# Changing a nanobody against a bacterial OstA family protein

Our target was a bacterial OstA family protein, or possibly one domain of it: MRLKYLYIFGILFLVSSVTFADQFVPEFNQMKKIRCDIEEIIYNQDNSVVSKNKYFRIFNLDDENKKIYIQKAPVDGISYYESNRIDFYMQQMTDDFIMQTKATIDKENMKYTSDSVINYDSMFFGTRKARADGTCFAI

Our starting binder was a nanobody of 116 residues: QVQLVESGGGLVRTGGSLRLSCAASGSTFPIDQAKWYRQAPGLQREWIATIFENGMKIYASSVEGRFTGSRENEETVYLYLNNLEPEDTAVYYCEVKVSNGKPPYWGQGTQVTVSS

Co-folded model of the target and the binder:
Amino acid sequence: MRLKYLYIFGILFLVSSVTFADQFVPEFNQMKKIRCDIEEIIYNQDNSVVSKNKYFRIFNLDDENKKIYIQKAPVDGISYYESNRIDFYMQQMTDDFIMQTKATIDKENMKYTSDSVINYDSMFFGTRKARADGTCFAI
Amino acid sequence: QVQLVESGGGLVRTGGSLRLSCAASGSTFPIDQAKWYRQAPGLQREWIATIFENGMKIYASSVEGRFTGSRENEETVYLYLNNLEPEDTAVYYCEVKVSNGKPPYWGQGTQVTVSS
Repeated sequence: MRLKYLYIFGILFLVSSVTFADQFVPEFNQMKKIRCDIEEIIYNQDNSVVSKNKYFRIFNLDDENKKIYIQKAPVDGISYYESNRIDFYMQQMTDDFIMQTKATIDKENMKYTSDSVINYDSMFFGTRKARADGTCFAI
Repeated sequence: QVQLVESGGGLVRTGGSLRLSCAASGSTFPIDQAKWYRQAPGLQREWIATIFENGMKIYASSVEGRFTGSRENEETVYLYLNNLEPEDTAVYYCEVKVSNGKPPYWGQGTQVTVSS
């Protein structure tokens, strides 16, 4: 099948929709995956509630190398990684804000908790805090 | 081929509410990320909100608590504007990234006018 381009019967190079990511994802497909469904509360600096948020995160776990990924993005700030618990730091940066998070996945109870600081991309916009809790399960 | 249509703008009084929508038509790919911006006459465009594919939402501090983003389906994103003030008067734009590997798409905007 496949492409002529290689004459090998390798086909459909593209068609095959064999994307670069698909071929190099076997590592992620073989990792343990957990999904955490998360509820988050965002607070003003005076601790009053500003808003509530619901979302999910998918983590890929490499227990052998003690690595954790949010989907395919590595988490570099791992402070504790054992069979019962992973404590880590993550940062989400956009042109519009920076969110810095200290998180724990409790693997015994399959729970997620985190505390975050959200800085909007200017000293003039102030800072908010967030607390999140979630329930996790293997997928 | 992908077209964004913002709608839901209008004239409201101070304290009023509106729901803006942003629909990606012509796409076979779901919306991956949506952002809302606004631009008042003579001012630079202001980021208001980002809505991620996993349901996470982050707002500019100027609107947090009053504005709420949501996704009803993979093709439409909403922005609920509550407790509107005259300073919220602007043209509101959405920017949408779909899962097609291309740069984000922009709509033409919808006017929101808040009277005293």

The site was made mostly of target strands. The binder's CDR2 lay against target residues N53, Y55 and F56, while binder W47, F52 and I58 gathered around target F97. Binder K35 formed a salt bridge with target D96, and binder E64 formed another with target R128.

Numbering runs sequentially along each chain, without an antibody scheme. Every structure and effect here is a model's prediction, plausible but never measured.

## Trial 1: G55R

We begin in CDR2 with G55R, which was computed to be strongly unfavorable. The glycine had only grazed target N53, K54 and Y55, and with arginine the model could not place the binder reliably. A long, positive side chain may have been unwelcome beside target K54. The starting sequence remained our working design.

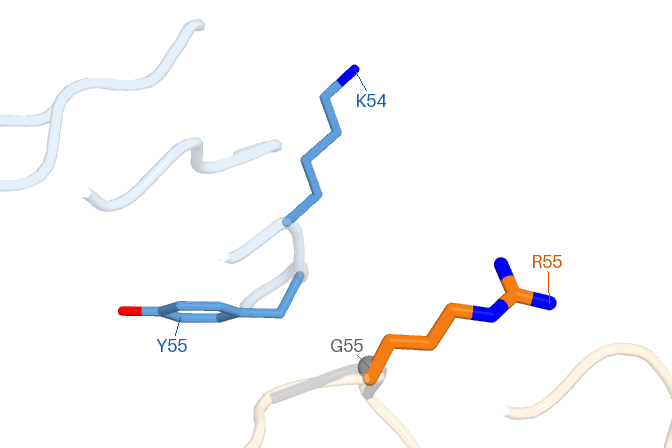
G55R laid onto the earlier design's pose near target K54 and Y55, with the old side chain gray, the new one orange and target residues blue. In every panel, a dashed line is a polar contact in that particular model; the text goes by what most predictions agree on, which may be fewer bonds.

## Trial 2: M56Q

One position along, M56Q was computed to be favorable. Methionine had rested against target Y55 and M99. Glutamine gave up M99, kept Y55, and formed hydrogen bonds with target R57 and Q92. The two side chains have similar reach, so the gain probably came from offering an amide to polar neighbors. Q56 entered the working design.

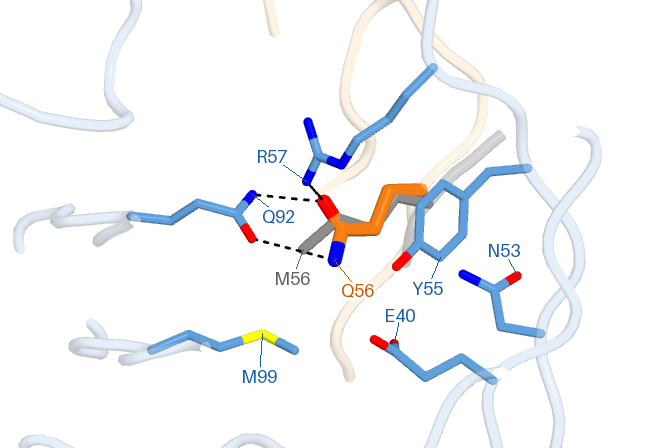
M56Q among target E40, N53, Y55, R57, Q92 and M99.

## Trial 3: Y59H

The computed effect of Y59H was favorable. In the working design, this CDR2 tyrosine had only brushed target Y120, and histidine did the same. Next door, binder I58 gained a contact with target I118. The smaller ring may have let the segment settle differently, though its own contacts did not explain the gain. We carried H59 forward.

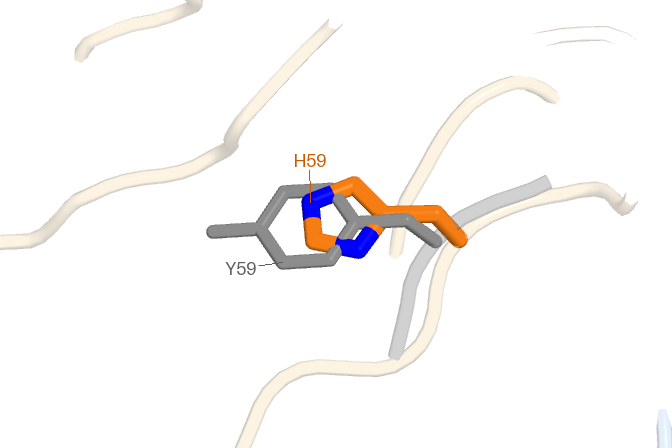
Y59H, with no target residue close enough to be drawn.

## Trial 4: Q56P

Q56P was computed to be highly unfavorable. Glutamine had touched target Y55 and bonded to target R57 and Q92, whereas the proline variant had no dependable placement. Proline cannot make those side-chain bonds, and its ring may also have strained the backbone.

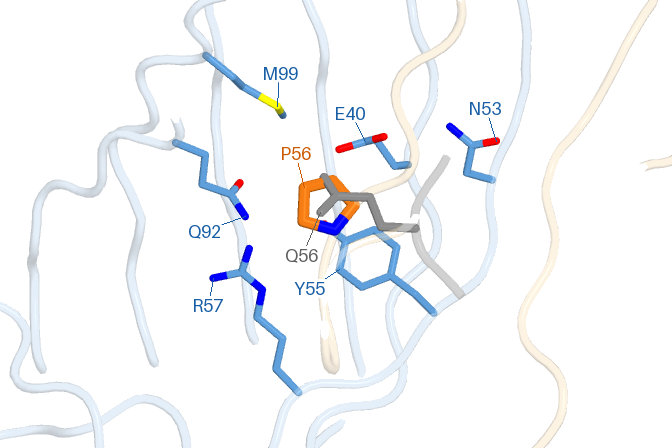
Q56P with target E40, N53, Y55, R57, Q92 and M99.

## Trial 5: Q56E

For Q56E, the computed result was strongly unfavorable, and the binding arrangement became uncertain. You might expect glutamate to suit target R57, since it has glutamine's shape and a negative charge. But it cannot donate a hydrogen bond, and target E40 lay nearby and may have repelled it.

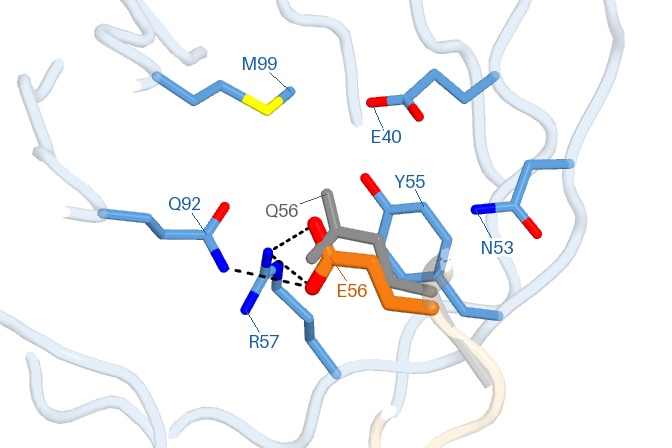
Q56E in the vicinity of target E40, N53, Y55, R57, Q92 and M99.

## Trial 6: Q56L

Q56L was computed to be unfavorable by a wide margin. Leucine lay against target Y55 and M99, much as methionine had, and binder F52 gained a contact with target Q92. However, the hydrogen bonds to target R57 and Q92 disappeared. Nonpolar contact apparently could not replace them.

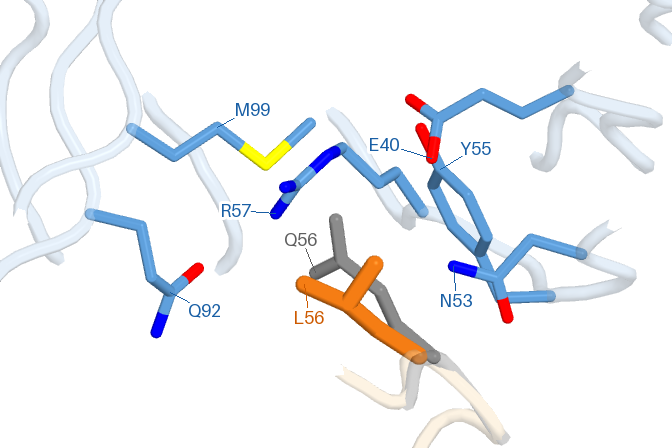
Q56L surrounded by target E40, N53, Y55, R57, Q92 and M99.

## Trial 7: Q56N

Shortening the side chain with Q56N was computed to be very unfavorable, and the model found no convincing fit. Asparagine keeps the amide but is one carbon shorter, plausibly too short to reach target R57 and Q92. The working design kept its glutamine.

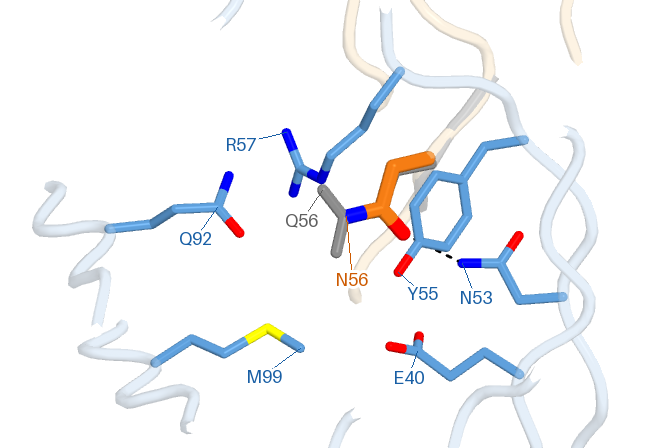
Q56N alongside target E40, N53, Y55, R57, Q92 and M99.

## Trial 8: N54W

N54W, also in CDR2, was computed to be roughly neutral. Asparagine had touched target F56 and hydrogen-bonded to its backbone, including through its own main chain. Tryptophan lost those interactions and leaned on target Y55 and R57. Meanwhile, binder Q56 switched a hydrogen bond from target R57 to E40. Gains and losses seemed to cancel, and N54 stayed.

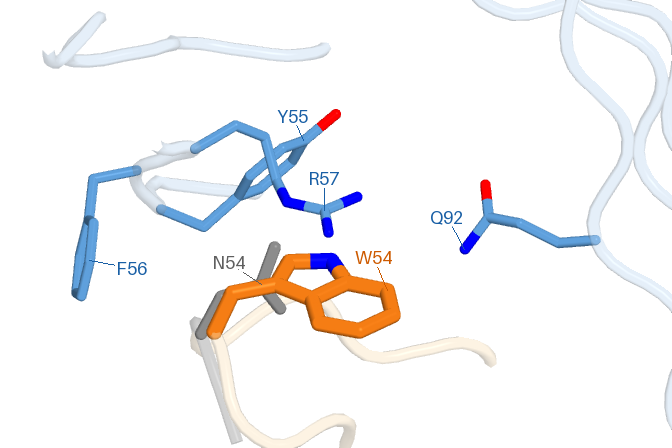
N54W beside target Y55, F56, R57 and Q92.

## Trial 9: G55D

G55D was computed to be favorable. Where glycine had hardly met the target, aspartate settled against target Y55. Binder E64 also gained contact with target I42, while binder I58 lost target I118. A short, negative side chain may have suited the neighborhood of target K54, although no salt bridge appeared. The working design now carried D55, Q56 and H59.

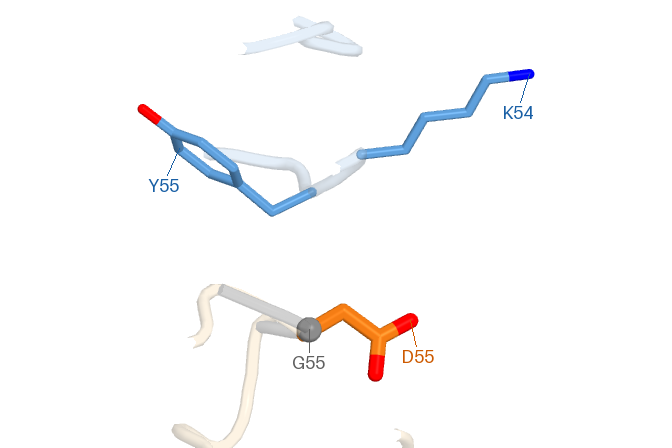
G55D next to target K54 and Y55.

## Trial 10: K57H

The change K57H in CDR2 came out as strongly unfavorable in the computation. Lysine had simply rested on target N53. Histidine kept that contact and added hydrogen bonds to it through both backbone and side chain, while binder E64 lost target I42. Notice that extra hydrogen bonds did not ensure a better design. The local contacts left so large a loss unexplained.

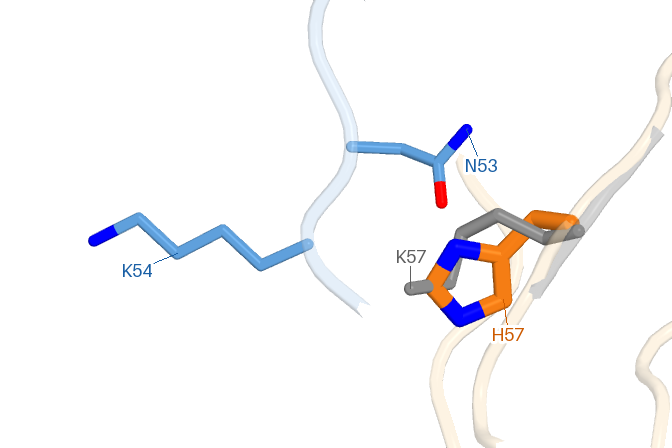
K57H near target N53 and K54.

## Trial 11: F52Y

Adding a hydroxyl through F52Y was computed to be markedly unfavorable. Both CDR2 rings lay against target F97, and binder E64 again lost target I42. The hydroxyl found no hydrogen-bond partner on the target, so it may have been costly to bury. F52 was retained.

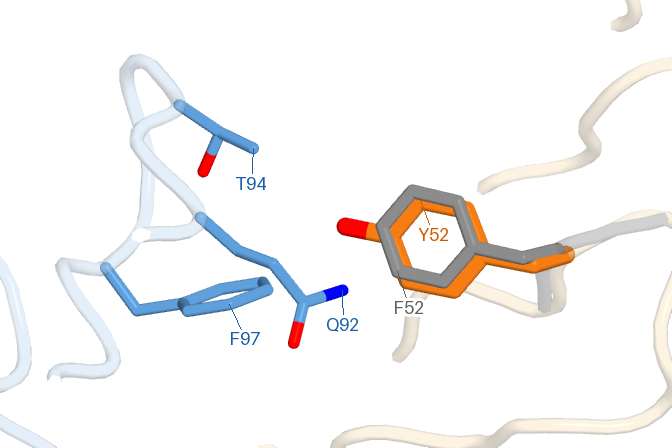
F52Y with target Q92, T94 and F97.

## Trial 12: K57N

K57N was computed to be unfavorable. Asparagine exchanged lysine's close contact with target N53 for a backbone hydrogen bond to the same residue. Like histidine, it is shorter than lysine and lacks a firm positive charge. Either property could have mattered, and we kept K57.

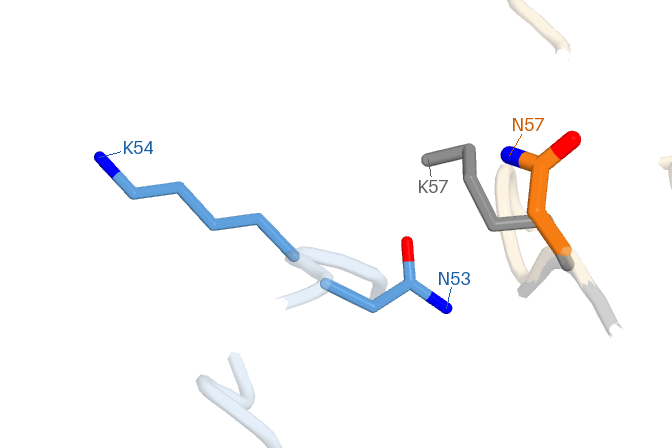
K57N beside target N53 and K54.

## Trial 13: D55V

With D55V, the computed effect was heavily unfavorable. Valine kept aspartate's contact with target Y55 and added target F56. Binder K57 gained a backbone hydrogen bond to target N53, and binder E64 traded contact with target I42 for closer contact with S51. Valine lacks the negative charge, and its branching may have suited this backbone less well than glycine or aspartate did.

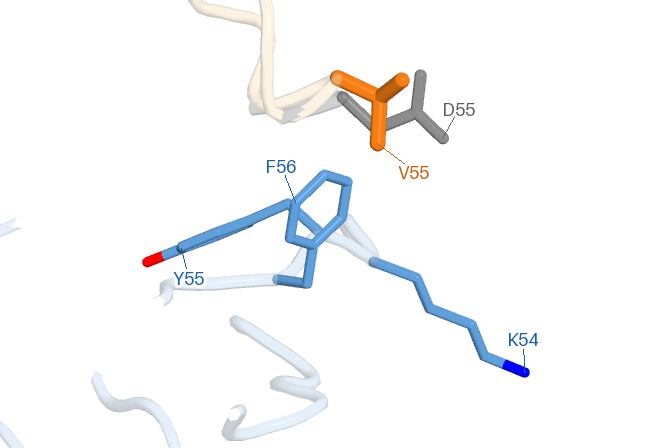
D55V with target K54, Y55 and F56.

## Trial 14: N54W with D55 present

On this background, N54W was computed to be unfavorable. Tryptophan again lay against target Y55 and R57. It kept the main-chain bond to target F56 but lost asparagine's other interactions there.

Around it, binder Q56 bonded to target E40 and Y55 in place of R57, and binder F52 reached target T94. Binder S61 and E64 lost their contacts with target Y120 and I42, respectively. A change that had been neutral was now a cost, perhaps because it disturbed the fit established with D55. The working design stood.

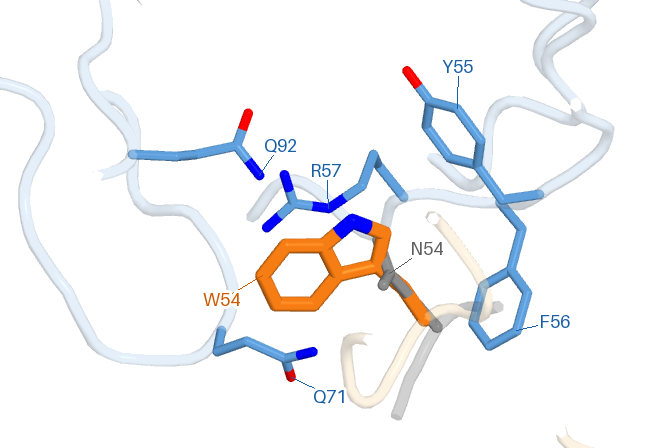
N54W near target Y55, F56, R57, Q71 and Q92.

## Trial 15: Q56W

Q56W was computed to be deeply unfavorable. Tryptophan spread across target Y55, Q92, F97 and M99, and binder E64 drew closer to target S51. But glutamine's hydrogen bonds to target R57 and Q92 were gone. As with leucine, nonpolar contact seemed a poor substitute.

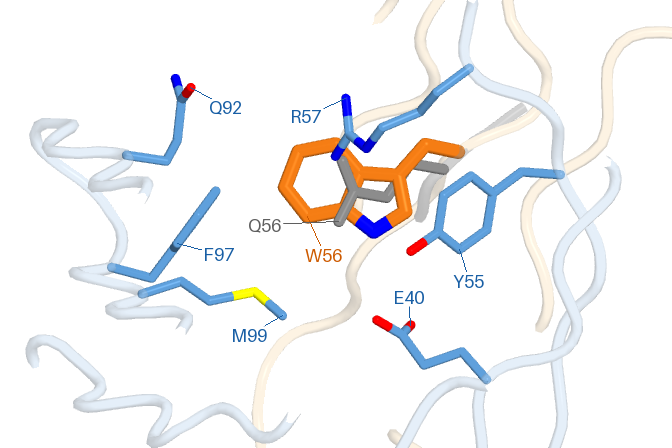
Q56W among target E40, Y55, R57, Q92, F97 and M99.

## The resulting design

The best design overall combined G55D, M56Q and Y59H: QVQLVESGGGLVRTGGSLRLSCAASGSTFPIDQAKWYRQAPGLQREWIATIFENDQKIHASSVEGRFTGSRENEETVYLYLNNLEPEDTAVYYCEVKVSNGKPPYWGQGTQVTVSS

It was computed to be far more favorable than the start, with moderate confidence in the predicted interface.

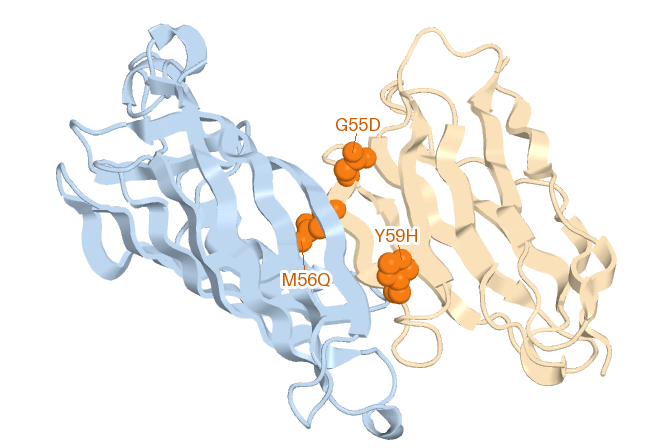
The whole final complex, with the target pale blue, the binder pale orange and the side chains that differ from the start as orange spheres.

## What this target wants

So what do the predictions favor? CDR2 carried much of the interface, and binder position 56 called for a long, neutral amide able to reach target R57 and Q92. Shorter, acidic and nonpolar alternatives all fared worse. At binder 55, the predictions favored a small acidic residue against target Y55, and argued against arginine or valine. They also supported keeping binder N54 against the backbone of target F56, K57 on target N53, and an unsubstituted F52 ring on target F97. Histidine was preferred to tyrosine at binder 59, for unclear reasons.

Other contacts came from positions we never varied. Binder W47 and I58 covered target F97, binder K35 paired with target D96, and the framework's S61 and E64 met target R128. Around that support, the predictions favored well-fitted polar side chains in CDR2, and warned against adding bulk or hydrogen bonds merely to make more contact.